# Mutating a minibinder against a Rhodobacterales ABM domain-containing protein

Target sequence: MIIRIFQVTVHEGKEDEFRDFFLDTALPLMKRQDGLVSITPGLPRPESPQDFTMVMVWTDLGALRAFAGEDWRHAHIHADEANLVKARRLSHYELAESAS

Starting minibinder: EAELAALIDTGNVTPRDLRRLRRGLVAFTRRFRRAIAGSGNRRAQKILSYMERLVRNIRAALRTPGNSPPAKFQRLIFAYYALVLIRKARAAQ

Backbone model:
Amino acid sequence: MIIRIFQVTVHEGKEDEFRDFFLDTALPLMKRQDGLVSITPGLPRPESPQDFTMVMVWTDLGALRAFAGEDWRHAHIHADEANLVKARRLSHYELAESAS
Amino acid sequence: EAELAALIDTGNVTPRDLRRLRRGLVAFTRRFRRAIAGSGNRRAQKILSYMERLVRNIRAALRTPGNSPPAKFQRLIFAYYALVLIRKARAAQ
Repeated sequence: MIIRIFQVTVHEGKEDEFRDFFLDTALPLMKRQDGLVSITPGLPRPESPQDFTMVMVWTDLGALRAFAGEDWRHAHIHADEANLVKARRLSHYELAESAS
Repeated sequence: EAELAALIDTGNVTPRDLRRLRRGLVAFTRRFRRAIAGSGNRRAQKILSYMERLVRNIRAALRTPGNSPPAKFQRLIFAYYALVLIRKARAAQ
């Protein structure tokens, strides 16, 4: 199983708009993706008030590539995010054991 | 609203579907702008601004449509976000 960690830093002042989009739109749609084992959305802490994360576990690379396309290792900027997001980071890990 | 929800449930929003959505969203946004004109309702004004940005982003995506998995997912995001914003706009009135 593959861990995919998506991290974003939003522009100052855009936190509320991004949070609403993140929880009300992005998260429900991600939950519907075939091959997604788990998804854990992270909202900002006071220490980093502009930083959001989405921690995902995918069944396998095939499922991840079906979602993200051939260029799955690079983050694809969605138009809805482009006006809100200052920076994005994406990382992948092999799941060592079942983590619940 | 019901038609949009049904489209989202298919999981496949085509460029043709997105064009239809854009037209409907433009019409809704125009009515909403008139309805809240001069009200001083800051929540409604924010929702209006989000809708107007969404329309612009949809127009941009329609200029370069694609069939990659990210492009298909982007169209689904547009449809779902439009539904969310319409519901929020109605609740703000």

All structures and outcomes here are computed predictions, not experimental measurements.

## The middle of binder helix 4 and its flanks

The first mutant changes I to M at position 8, in helix 1, and I to F at position 77, in helix 4. I8 makes a backbone hydrogen bond with target R32, while I77 rests against target F21, L29 and H78. The calculation disfavors the pair and gives no reliable complex. A phenyl ring may be too bulky for the space that isoleucine fills.

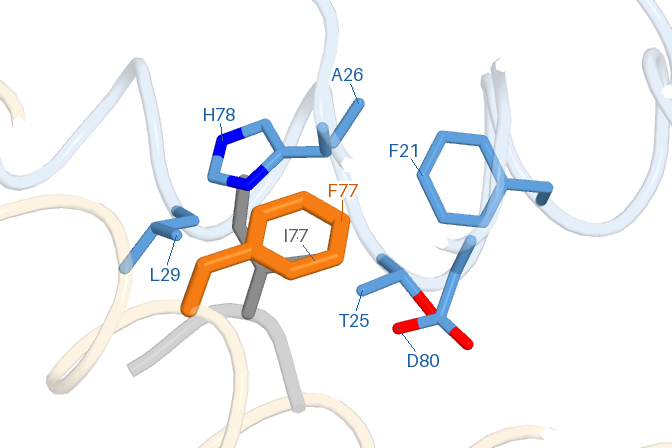
I to F at position 77, with the old side chain gray, the new one orange, and target residues including F21, L29 and H78 blue. The close-ups each come from a single predicted structure, whose polar contacts are dashed; the text goes by what most predictions agree on, which may be fewer bonds.

Next come D to P at position 9, which grazes target R32, and I to D at position 77, the contact for target F21, L29 and H78. This is predicted to be very harmful, and the binder's placement becomes uncertain. Burying a carboxylate against nonpolar side chains is a likely cost, though proline could also disturb helix 1.

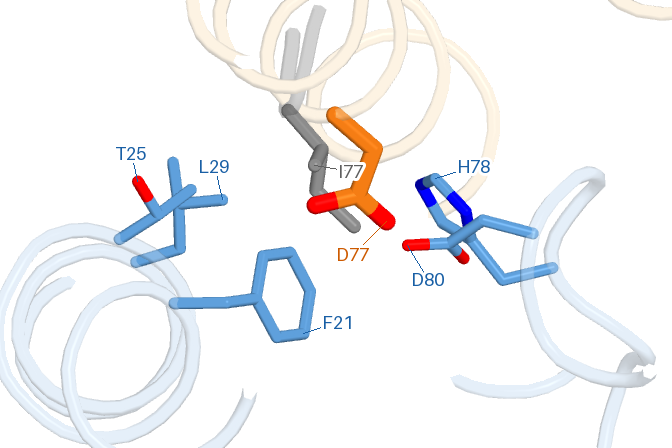
I to D at position 77, near target F21, L29 and H78.

L to F at position 76 and Y to W at position 81 enlarge two helix 4 residues, the first touching target L29 and the second target F21 and T25. The mutant is strongly disfavored, with no dependable docking. Either larger ring could crowd the interface.

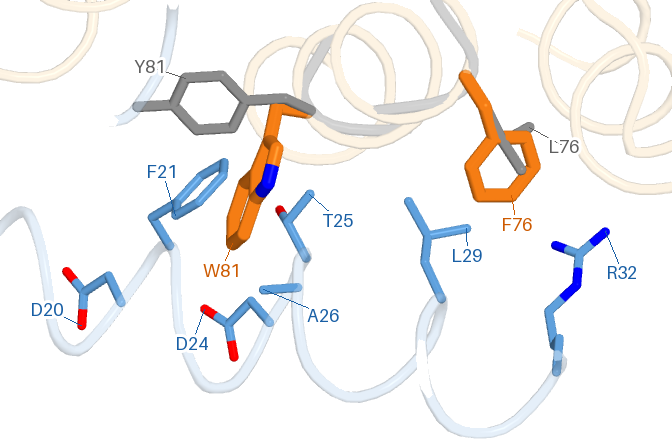
Y to W at position 81 and L to F at position 76, overlaid on the earlier complex beside target F21, T25 and L29.

## Helix 3 and the ends of helix 4

I to Q at position 8 accompanies R to G at position 53. I8 bonds through the backbone with target R32; R53, in helix 3, forms a salt bridge with target E17, touches N83 and sits near the like-charged K14. The pair is predicted to be harmless but no improvement, so it is not kept. Neither new residue holds a steady contact, and binder Q74 and I77 lose interactions around target H78 and A79. Relief of the repulsion from K14 may offset these losses.

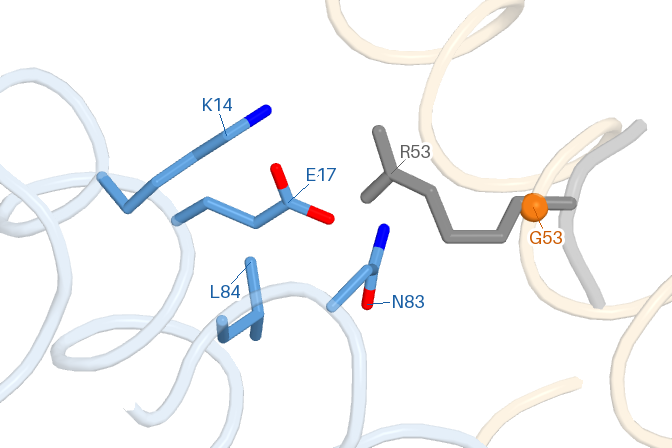
R to G at position 53, near target K14, E17 and N83.

L to Q at position 76 replaces a contact with target L29, and K to P at position 88 removes a salt bridge to target D24. The calculation strongly disfavors this mutant and cannot place it with confidence. Glutamine is a poorer partner for leucine, and proline may also break the helix.

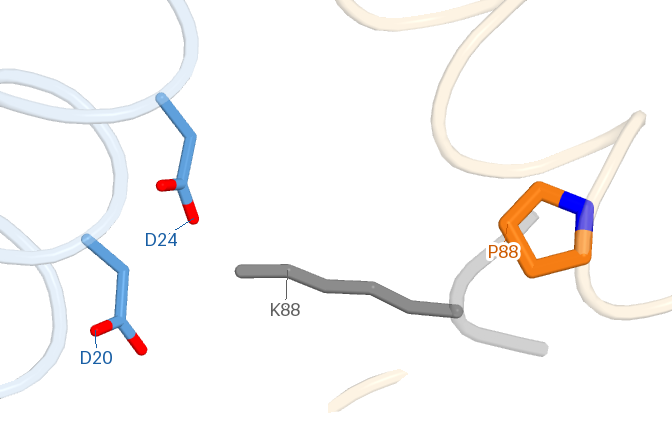
K to P at position 88, overlaid on the earlier complex near target D20 and D24.

R to L at position 53 gives up the salt bridge to target E17, while P to W at position 70 alters a residue lying against target A68 and H76. The predicted harm is large, and no clear binding arrangement emerges. Since an earlier mutant tolerates losing R53, suspicion falls on the bulky tryptophan.

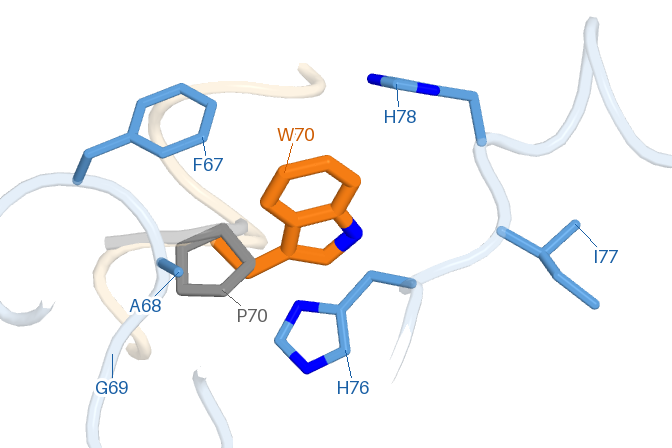
P to W at position 70, near target A68, G69 and H76.

Another mutant combines P to L at position 70, beside target A68 and H76, with F to I at position 78, which covers target A79 and D80. It is disfavored, and its docking is unreliable. Proline's compact ring may suit the start of helix 4, or isoleucine may cover too little surface.

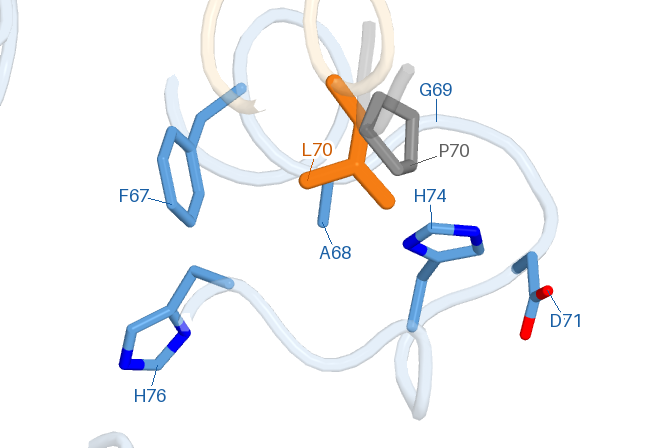
P to L at position 70, near target A68, G69 and H76.

## Aromatic positions and their neighbors

Y to F at position 50 and Y to I at position 81 replace tyrosines that touch target E17 and target F21 and T25, respectively. The mutations are predicted to be harmful, leaving no trustworthy complex. Both remove a hydroxyl near target acids, so these sites may prefer a polar tip.

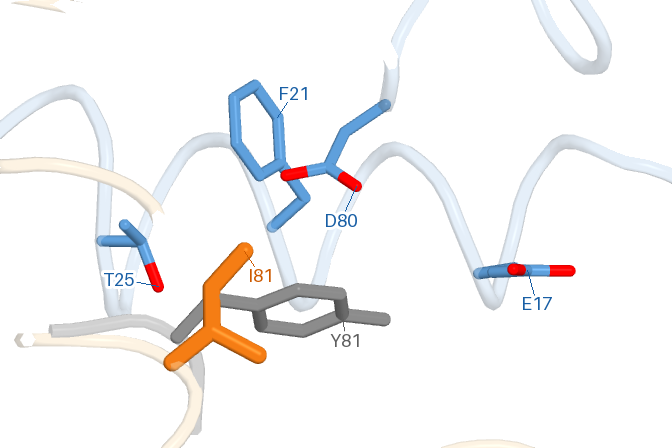
Y to I at position 81, near target E17, F21, T25 and D80.

R to N at position 53, the partner of target E17, comes with F to I at position 73, whose ring nestles among target L29, M30, Q33 and F67. The calculation disfavors the result and leaves its position unsettled. Isoleucine probably underfills this largely nonpolar pocket, although the asparagine could contribute.

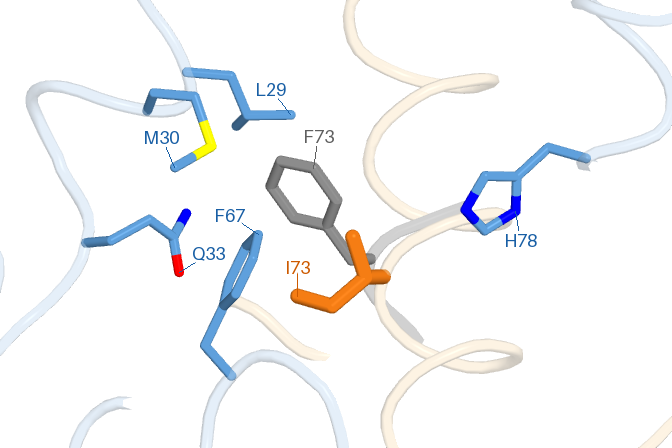
F to I at position 73, among target L29, M30, Q33 and F67.

Q to S at position 74 shortens a residue that hydrogen-bonds to target H78 and the A79 backbone. Alongside it, Y to I at position 80 removes a ring lying on target T25, P28 and L29. This mutant is disfavored and has no well-defined placement. Both replacements may lack the reach of the originals.

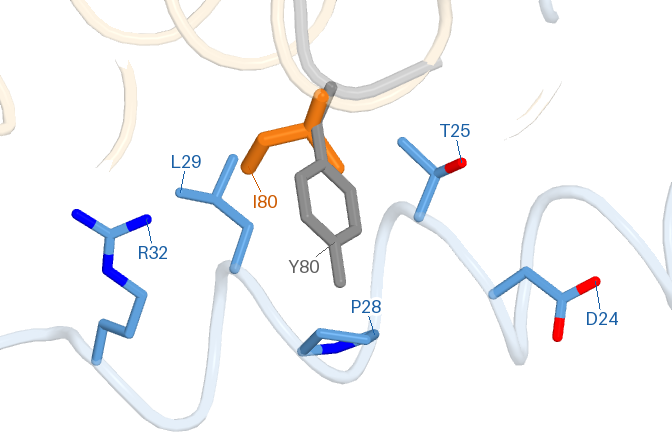
Y to I at position 80, near target T25, P28 and L29.

Y to D at position 80, over target T25, P28 and L29, is paired with V to I at position 84, which only brushes target D24 and T25. Together they are predicted to be harmful, and the complex is uncertain. The new aspartate may be repelled by target D24.

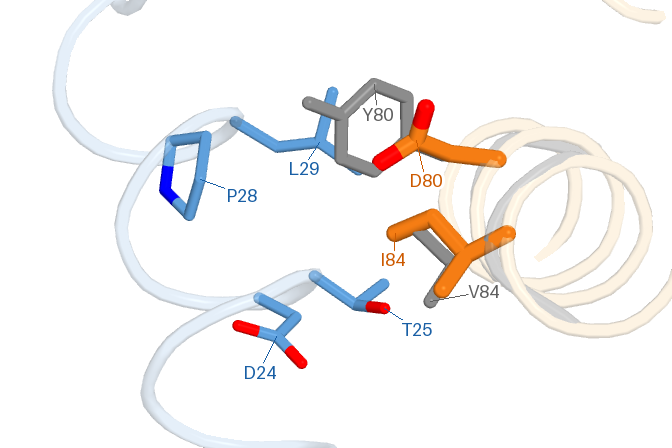
Y to D at position 80 and V to I at position 84, near target D24, T25, P28 and L29.

Y to R at position 50, against target E17, joins V to S at position 84, on the fringe of target D24 and T25. The calculation is indifferent, and the starting sequence remains the working design. R50 still touches E17 and adds a salt bridge to target D20, while S84 stays marginal. Serine's weaker helix preference may cancel a gain from the charge.

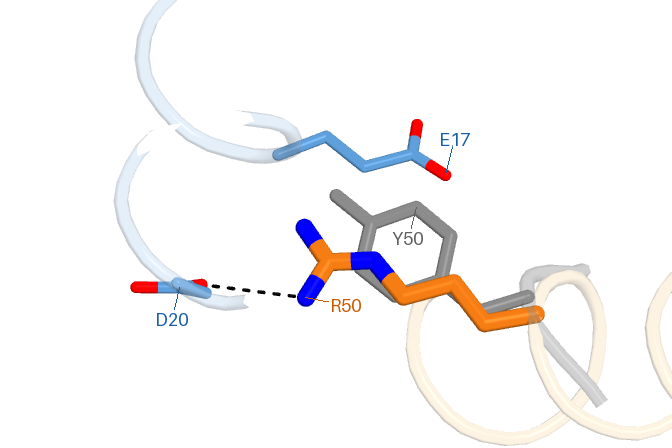
Y to R at position 50, beside target E17 and D20.

## Along helix 4 and the target's acidic patch

I to P at position 77 changes the residue meeting target F21, L29 and H78, and V to I at position 84 again enlarges a residue in slight contact with target D24 and T25. The pair is predicted to be very harmful, with no credible docking. A proline in mid-helix probably distorts the main binding surface.

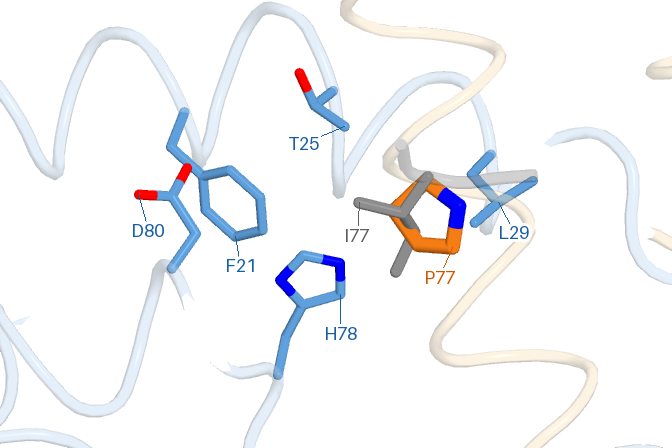
I to P at position 77, near target F21, L29 and H78.

P to T at position 69 and F to R at position 78 replace the contacts with target A66 and G69, and with target A79 and D80. The calculation strongly disfavors them and finds no reliable arrangement. Arginine's possible attraction to target D80 apparently fails to make up for the loss of one or both rings.

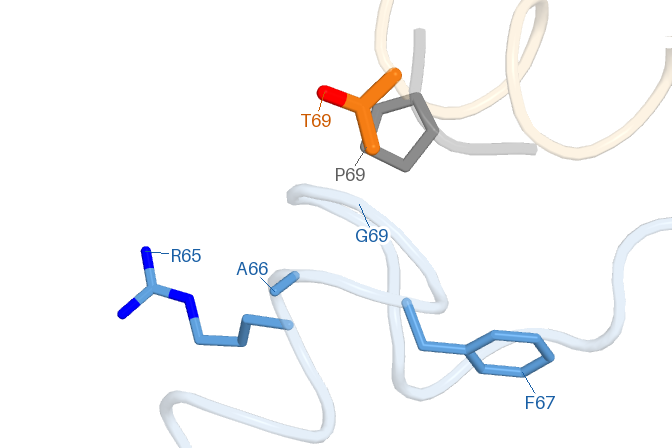
P to T at position 69, overlaid on the earlier complex near target A66 and G69.

Y to R at position 50, beside target E17, now comes with Y to Q at position 80, over target T25, P28 and L29. This mutant is favored by the calculation and becomes the working design. R50 forms salt bridges with target E17 and D20. Q80 still touches T25 and L29 and adds a hydrogen bond to the target D24 backbone. Elsewhere, binder F73 gains contact with target H78, Q74 loses its hydrogen bond to that residue, and I77 trades H78 for T25. Glutamine may offer reach and hydrogen bonding without aspartate's charge, but neither mutation is tested alone.

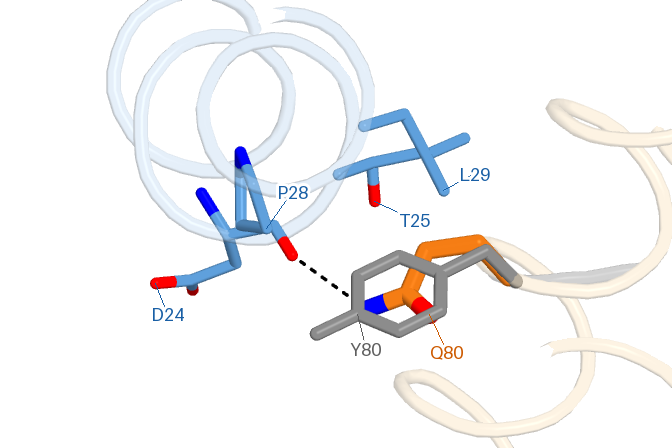
Y to Q at position 80, near target D24, T25, P28 and L29.

On this background come Y to R at position 81, where the tyrosine now touches target F21, T25 and D80, and I to R at position 86, which has no steady target contact. They are predicted to be very helpful, and both enter the working design. R81 keeps only the F21 contact, and R86 still has no lasting contact. Binder D9 gains a salt bridge to target R32, N57 switches its hydrogen bond from target A79 to D80, Q74 loses one to target D80, and I77 returns from T25 to H78. These contacts do not readily explain so large a gain; added positive charge may complement the acidic target surface.

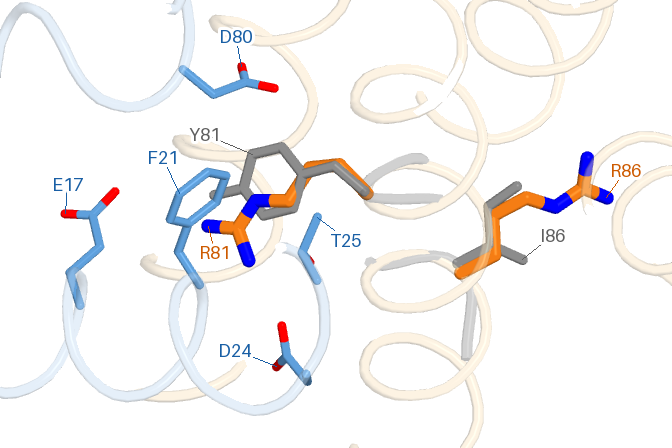
Y to R at position 81 and I to R at position 86, with target E17, F21, D24, T25 and D80.

P to V at position 69 and P to I at position 70 replace the prolines that meet target A66 and G69, and target A68 and H76. The calculation strongly disfavors this against the working design. V69 only skims target residues 66 to 69, and I70 keeps H76 but loses A68. The prolines probably shape the start of helix 4 for a close fit.

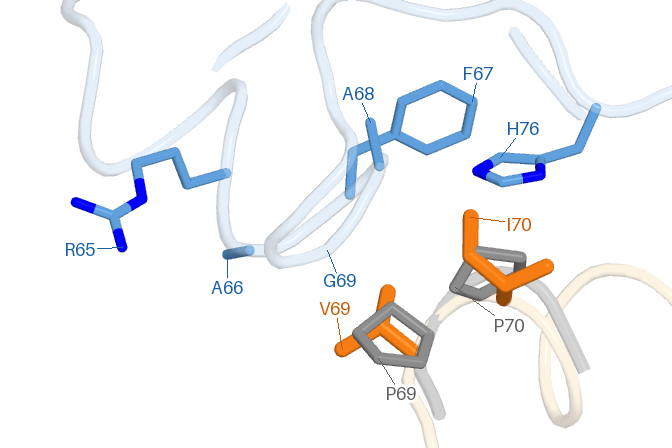
P to V at position 69 and P to I at position 70, near target A66, A68, G69 and H76.

## What the target wants from a binder

The best design carries R50, Q80, R81 and R86. It has a confidently modelled interface and is strongly favored over the start.

Final sequence: EAELAALIDTGNVTPRDLRRLRRGLVAFTRRFRRAIAGSGNRRAQKILSRMERLVRNIRAALRTPGNSPPAKFQRLIFAQRALVLRRKARAAQ

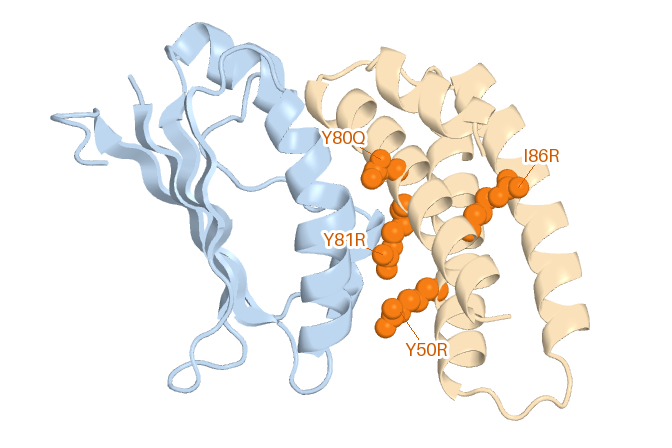
The final complex, with the target pale blue, the binder pale orange and the mutated side chains as orange spheres.

Because the mutations come in pairs, preferences at single positions are inferences. Binder helix 4 carries most of the interface, and the predictions favor keeping its nonpolar core: aromatic F73 in the pocket of target L29, M30 and F67, aliphatic L76 and I77 around target L29 and F21, and F78 against target D80. They also favor compact prolines at 69 and 70, and retain Q74 for its hydrogen bond to the target A79 backbone.

Around that core, they favor long polar or positive side chains: R50 and K88 facing target E17, D20 and D24, neutral Q80 reaching the D24 backbone, and R81 beside target F21, together with R86 away from the interface. Binder I8 and R53 appear more replaceable. The predictions argue against prolines further along helix 4, acids at 77 or 80, larger rings at 76, 77 or 81, and replacement of the prolines that begin the helix.